Interviewer: A phenylalanine on a strand of the target, ADP-ribose pyrophosphatase from Rubrobacteraceae, meets both helices of an 88-residue minibinder.

The target is: MEYLYRSPWCSFRVDGVRLPDGVEIDYGVLESAGFAAVVPVTDEGKVVLVRQWRQPAGDFTLELPGGGLEGGEDPREAARRELLEETGYRAEDLSYLTLVHTSPGRSTETCHLFRCRAVRDRVGPRPEPTEFVSVVEMPLAEAVGEAFSGGITAATTVLGLLAVSTR

The starting binder is: SEFEEEMAEASDRYEETEDAQMRDQIKVLRKKKKEMEKIPEGNKEAREKIQKEMDGHVMNYMEDLKETFEFFMKDVREIEAEDKKKNQ

Backbone model:
Amino acid sequence: MEYLYRSPWCSFRVDGVRLPDGVEIDYGVLESAGFAAVVPVTDEGKVVLVRQWRQPAGDFTLELPGGGLEGGEDPREAARRELLEETGYRAEDLSYLTLVHTSPGRSTETCHLFRCRAVRDRVGPRPEPTEFVSVVEMPLAEAVGEAFSGGITAATTVLGLLAVSTR
Amino acid sequence: SEFEEEMAEASDRYEETEDAQMRDQIKVLRKKKKEMEKIPEGNKEAREKIQKEMDGHVMNYMEDLKETFEFFMKDVREIEAEDKKKNQ
């Protein structure tokens, strides 16, 4: 195992892998602390999503609020922080849904997936929409429908919506 | 079947592309690591320049992986759509 690159947010290493036939290959691995995402549902039964422009797709996407873990941060606190910063909602009754590897063939990255009751924060800052990023609220059933129909395509977002809809 | 053959071909193209991207990233970062090792630790400006170049290469690699996956998913959806037409 050899590290070729290190930064505060990720590393790249090469593992020596011996195949059954005795051939050794180099296998590159991205190392990441991971991130947290939350399925925030309001008392009115609406899920709170982030709509943002994705240049490679040339289109807007709908994603769960979330982001990278900071300096050994507890994933629960990351979920609360990212929800507040991105949407202006506080997380109440935050509970763990699952953990997934987001790219297990290439990375150690994991997503800690939560659900919560979303409550507007009347004291803290409210994020302002831009032409590239805004907050969208829709009935949970509608969001689940978008996940099935291909209207929502981010993998962790689809997983979170389906997990909440079946519990 | 034709569906299974097309899916296997799409999967093979995806895996070959991704593997080539990984091998290229290894090569590029090894080269930059060797360049960094030739620079005295006290020369922070020169080391930081190489670090920024490596940051860029890793960011590009992450974007390449995402783009390659998106092309693969497009191929899969097209194959599935054509198969549904033939079964109607």

What kind of evidence follows?

Designer: Structures and binding outcomes alike are computed, with a model scoring each interface, and nothing is measured.

Interviewer: What do the binder replacements p.Gln51Arg, p.Glu67Val and p.Glu70Met do?

Designer: The modelled interaction gets stronger, making this the working design. Arg51 keeps glutamine's hydrogen bond to the backbone of target Arg6. Further along helix 2, two largely idle glutamates give way to Val67, against target Pro56 and Ala57, and Met70, against target Thr61 and Thr153. Nonpolar side chains probably suit that surface.

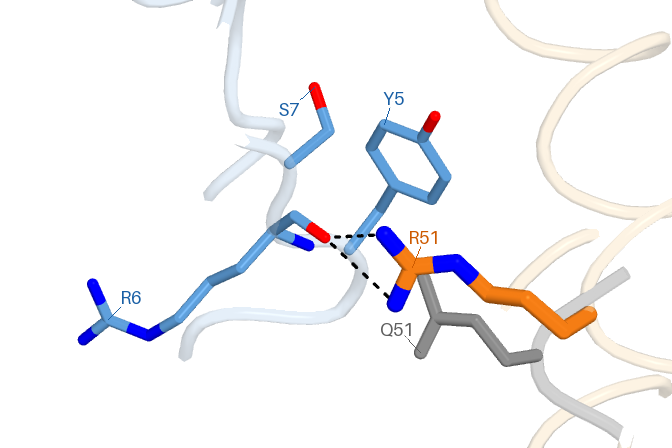
Binder p.Gln51Arg beside target Tyr5, Arg6 and Ser7, with the old side chain gray, the new orange and the target's residues blue. These views use one predicted model apiece and draw its polar contacts as dashes; the text follows the consensus of the predictions, so the two can differ.

Interviewer: And p.Glu18Asp, p.Lys33His, p.Val58Leu and p.Arg77Tyr on that design?

Designer: That variant ranks far lower. Asp18 still pairs with target Arg106 and Leu58 reaches more surface, but His33 loses the salt bridge to target Glu2. Tyr77 trades backbone hydrogen bonds with target Ala147 and Ile152 for one with Ser149. Either loss could matter.

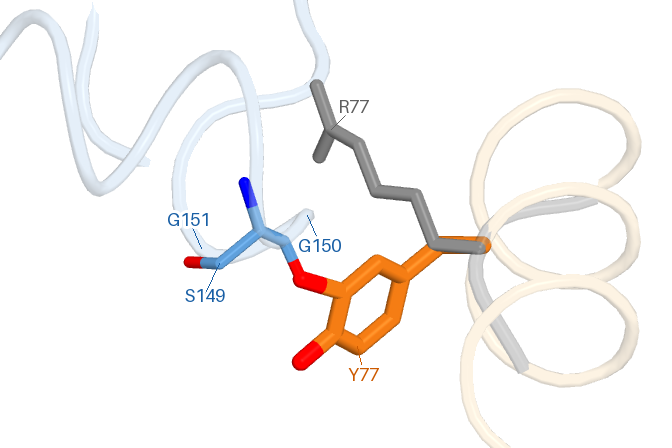
Binder p.Arg77Tyr near target Ser149, Gly150 and Gly151, with the old binder overlaid on the new pose.

Interviewer: What about p.Glu15Ser, p.Leu29Ala, p.Asp55Tyr and p.Arg77Leu?

Designer: Predicted affinity is much lower. Ser15 makes no lasting contact, and Ala29 offers less bulk to target Leu4 and Phe12. Tyr55 loses the hydrogen bond to target Tyr5, while Leu77, unable to donate arginine's hydrogen bonds, only grazes target Phe148.

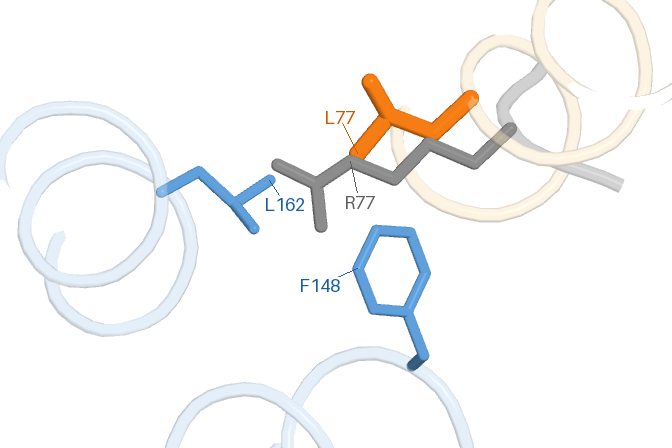
Binder p.Arg77Leu near target Phe148 and Leu162, with the old binder overlaid on the new pose.

Interviewer: How do p.Glu15Arg, p.Ile26Val, p.Glu63Leu and p.Met70Glu fare?

Designer: They are inferior by the score. Arg15 stays off the target, and the shorter Val26 no longer reaches target Asp26 and Gly28. Leu63 forfeits a salt bridge to target Arg54, and Glu70 abandons methionine's threonine contacts, so the cost may be shared.

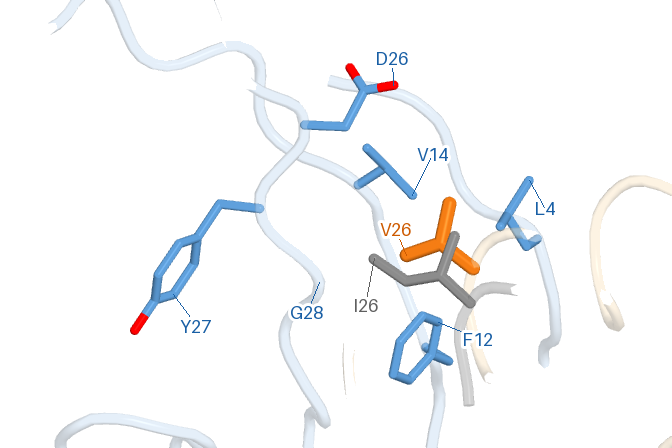
Binder p.Ile26Val among target Leu4, Phe12, Val14, Asp26, Tyr27 and Gly28.

Interviewer: Take p.Met22Ser, p.Arg30Ile and p.Lys33Gln, all in helix 1.

Designer: This variant is predicted to bind more weakly. Ser22 hydrogen-bonds to target Arg106 but leaves Tyr27 and Gly28. Ile30 and Gln33 touch target Leu4, yet the salt bridges to its acidic neighbours Glu2 and Asp26 disappear. That patch seems to prefer positive partners.

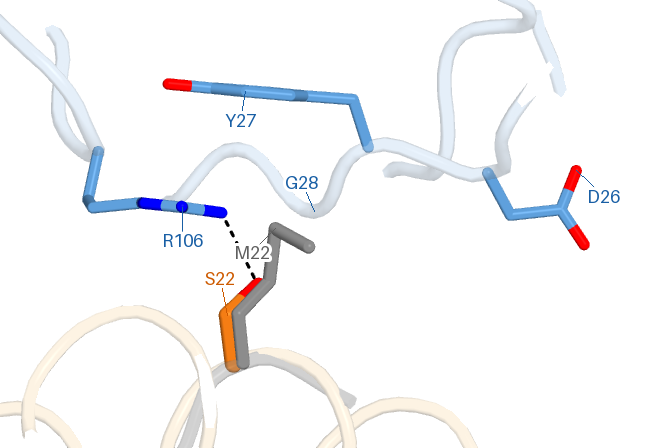
Binder p.Met22Ser near target Asp26, Tyr27, Gly28 and Arg106.

Interviewer: What follows from p.Ile26Tyr, p.Met54Leu, p.Val67Glu and p.Met70His?

Designer: A far lower rank, and no reliable docking to read contacts from. Tyrosine may crowd isoleucine's place against target Phe12 and Val14, but the nonpolar residues at binder positions 67 and 70 go too.

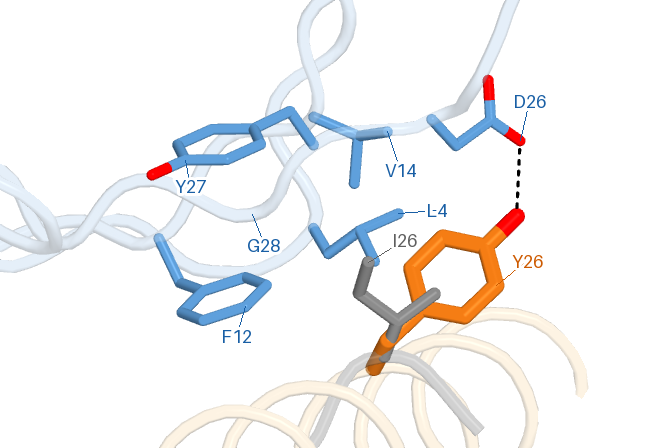
Binder p.Ile26Tyr with target Leu4, Phe12, Val14, Asp26, Tyr27 and Gly28.

Interviewer: And p.Leu29Trp, p.Arg30His and p.Arg51Phe?

Designer: The modelled interaction gets much weaker, and the binder's placement is uncertain. Tryptophan might be too large where leucine met target Leu4 and Phe12, and mostly neutral histidine is a poor substitute in Arg30's salt bridges.

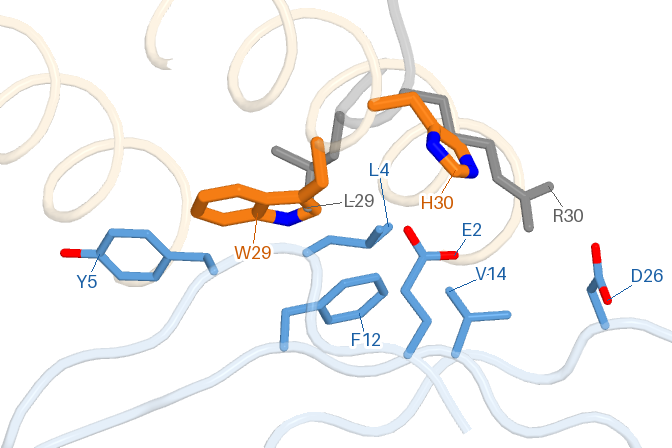
Binder p.Leu29Trp and p.Arg30His with target Glu2, Leu4, Tyr5, Phe12, Val14 and Asp26.

Interviewer: What happens with p.Met54Leu, p.Val67Lys and p.Arg77Lys?

Designer: Predicted affinity is lower. Leu54 still rests on target Tyr5, but Lys67 loses target Ala57. Lys77 keeps the charge without the backbone hydrogen bonds, suggesting that arginine's forked tip, with its several donors, matters there.

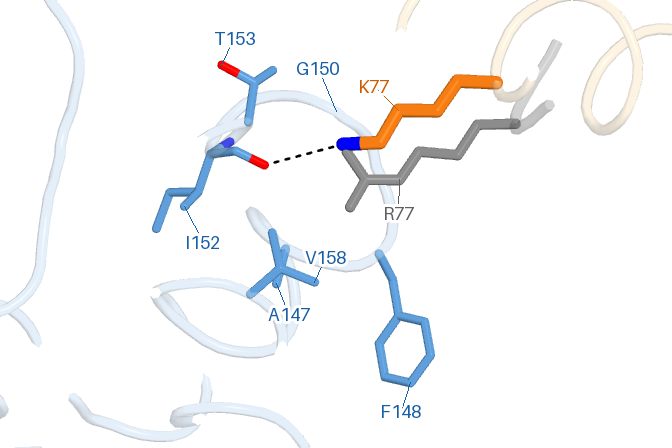
Binder p.Arg77Lys near target Ala147, Phe148, Gly150, Ile152, Thr153 and Val158.

Interviewer: How about p.Arg51Gln, p.Met62Pro and p.Val67Gly?

Designer: These are greatly inferior by the score. Gln51 retains the bond to target Arg6, but Pro62 leaves target Leu30, Gly67 leaves target Pro56 and Ala57, and the binder shifts. Proline and glycine both destabilize helices, which may contribute.

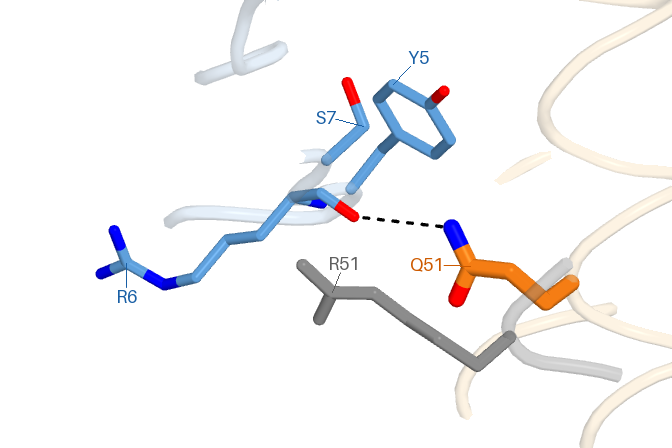
Binder p.Arg51Gln beside target Tyr5, Arg6 and Ser7.

Interviewer: And p.Met62Lys, p.Phe72Leu and p.Met73Ile?

Designer: This variant is predicted to bind more tightly and becomes the working design. Lysine's long stem preserves the contact with target Leu30 while its charged end pairs with target Glu109. Ile73 newly meets target Thr153, and position 72 stays off the interface. Both additions plausibly help.

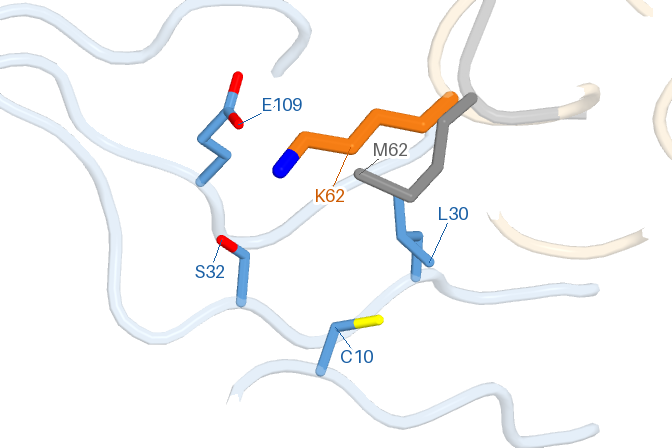
Binder p.Met62Lys near target Cys10, Leu30, Ser32 and Glu109.

Interviewer: From there, what do p.Glu18Arg, p.Arg30Pro and p.Arg51Lys do?

Designer: Predicted affinity is far lower. Arg18 turns a salt bridge with target Arg106 into a meeting of like charges. Pro30 loses the bridges to target Glu2 and Asp26 and may distort helix 1. Lys51 gives up an already faint contact.

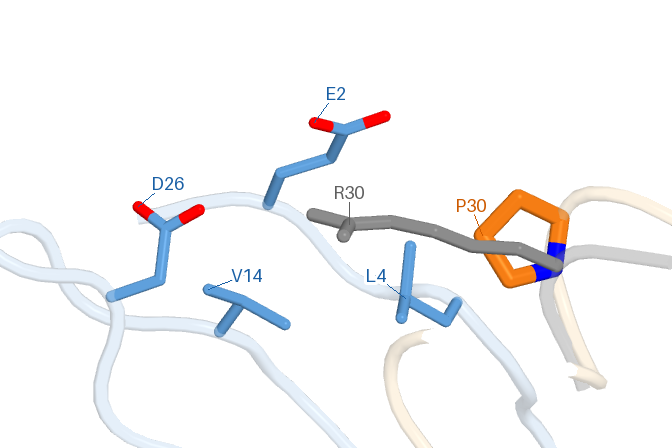
Binder p.Arg30Pro near target Glu2, Leu4, Val14 and Asp26.

Interviewer: What of p.Asp19Trp, p.Tyr61Leu and p.Glu63Tyr?

Designer: They rank much lower, without a trustworthy pose. Asp19 and Glu63 paired with target Arg106 and Arg54 respectively, which uncharged rings cannot do in the same way. Tyr61's ring against target Phe12 also goes.

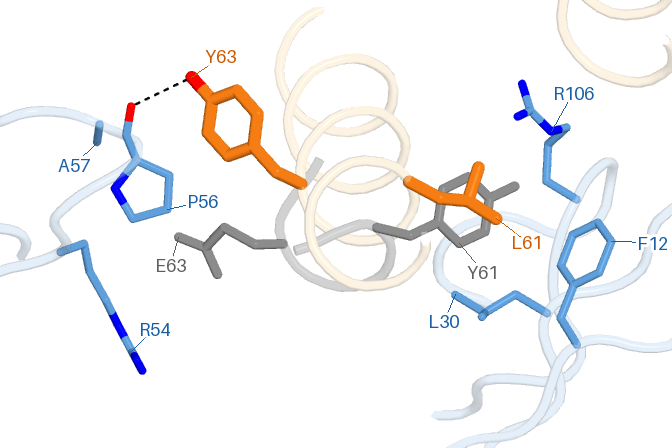
Binder p.Tyr61Leu and p.Glu63Tyr with target Phe12, Leu30, Arg54, Pro56, Ala57 and Arg106.

Interviewer: And p.Glu18Leu, p.Ile39Leu, p.Glu45Ala and p.Lys66Glu?

Designer: The result is superior by the score and takes over as the working design. Where Lys66 faced target Arg54 with a like charge, Glu66 forms a salt bridge. That probably helps, despite nearby target Glu109. Leu18 drops its bridge to target Arg106, evidently an affordable loss here. Positions 39 and 45 make no steady target contact.

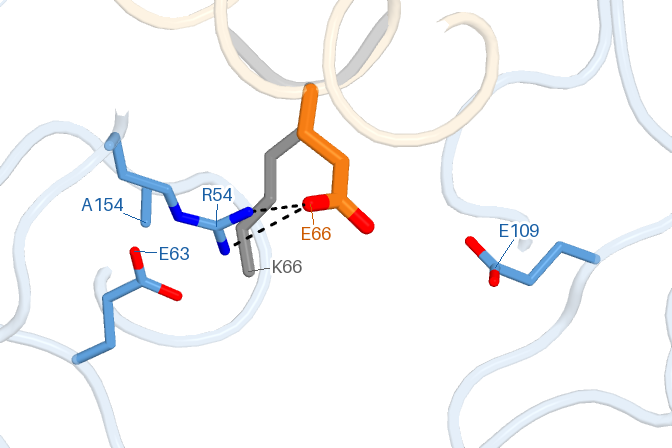
Binder p.Lys66Glu near target Arg54, Glu63, Glu109 and Ala154.

Interviewer: How does it take p.Met22Glu, p.Tyr61Glu and p.Met70Phe?

Designer: The modelled interaction gets far weaker, with no dependable placement. Charges replace side chains that covered target Tyr27, Gly28 and Phe12, where shedding water could be costly. Rigid phenylalanine may also fit target Thr61, Thr153 and Ala154 less well than methionine.

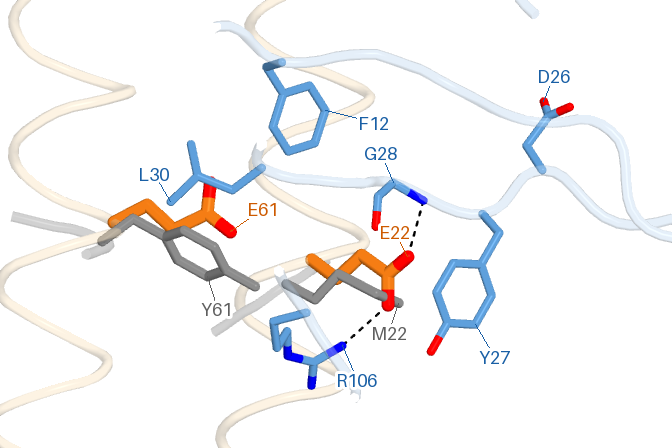
Binder p.Met22Glu and p.Tyr61Glu with target Phe12, Asp26, Tyr27, Gly28, Leu30 and Arg106.

Interviewer: What about p.Asp55Val, p.Phe69Met and p.Ile73Ser?

Designer: That variant ranks lower. Val55 touches target Tyr5 without the hydrogen bond, Met69 loses target Ala155, and Ser73 hardly reaches target Thr153. Binder Arg77 also sheds some backbone bonds, so no single cause stands out.

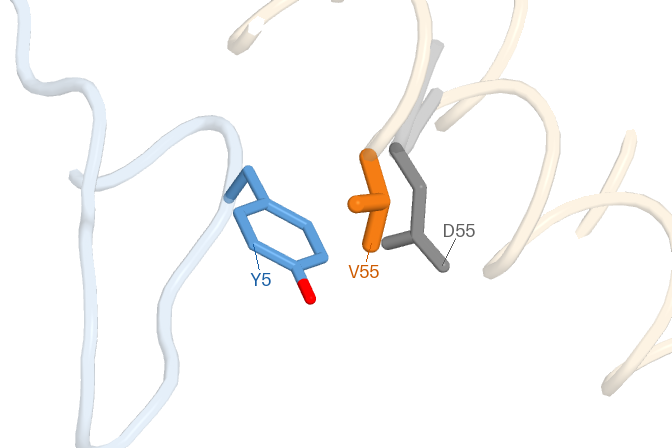
Binder p.Asp55Val beside target Tyr5.

Interviewer: Which design is best overall?

Designer: The working design completed by p.Lys66Glu and its companions, which ranks far above the start and has a confidently predicted interface.

Its sequence is: SEFEEEMAEASDRYEETLDAQMRDQIKVLRKKKKEMEKLPEGNKAAREKIRKEMDGHVMNYKEDLEVTFMFLIKDVREIEAEDKKKNQ

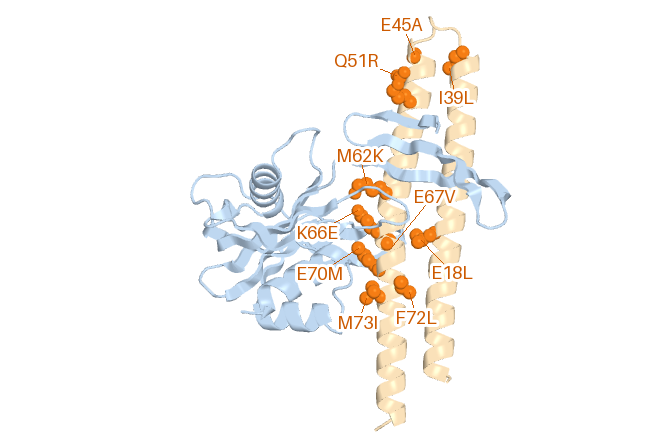
The final complex, target pale blue and binder pale orange, with side chains that differ from the start as orange spheres.

Interviewer: So what does this target want?

Designer: Replacements came in groups, so individual roles are inferred. The predictions favor nonpolar binder residues Met22, Ile26 and Leu29, with Tyr61, over the strands around target Phe12, and Val67, Phe69, Met70 and Ile73 across the surface from target Pro56 to Ala155.

They also favor matched charges: binder Arg30 and Lys33 by target Glu2 and Asp26, binder Lys62 by target Glu109, binder Glu63 and Glu66 by target Arg54, and binder Asp19 by target Arg106. Binder Asp55 hydrogen-bonds to target Tyr5, and binder Arg77 to the backbone around target Gly150. The predictions argue against proline or glycine within the helices, bulky rings at binder positions 26 and 29, and shrinking or charging the nonpolar contacts.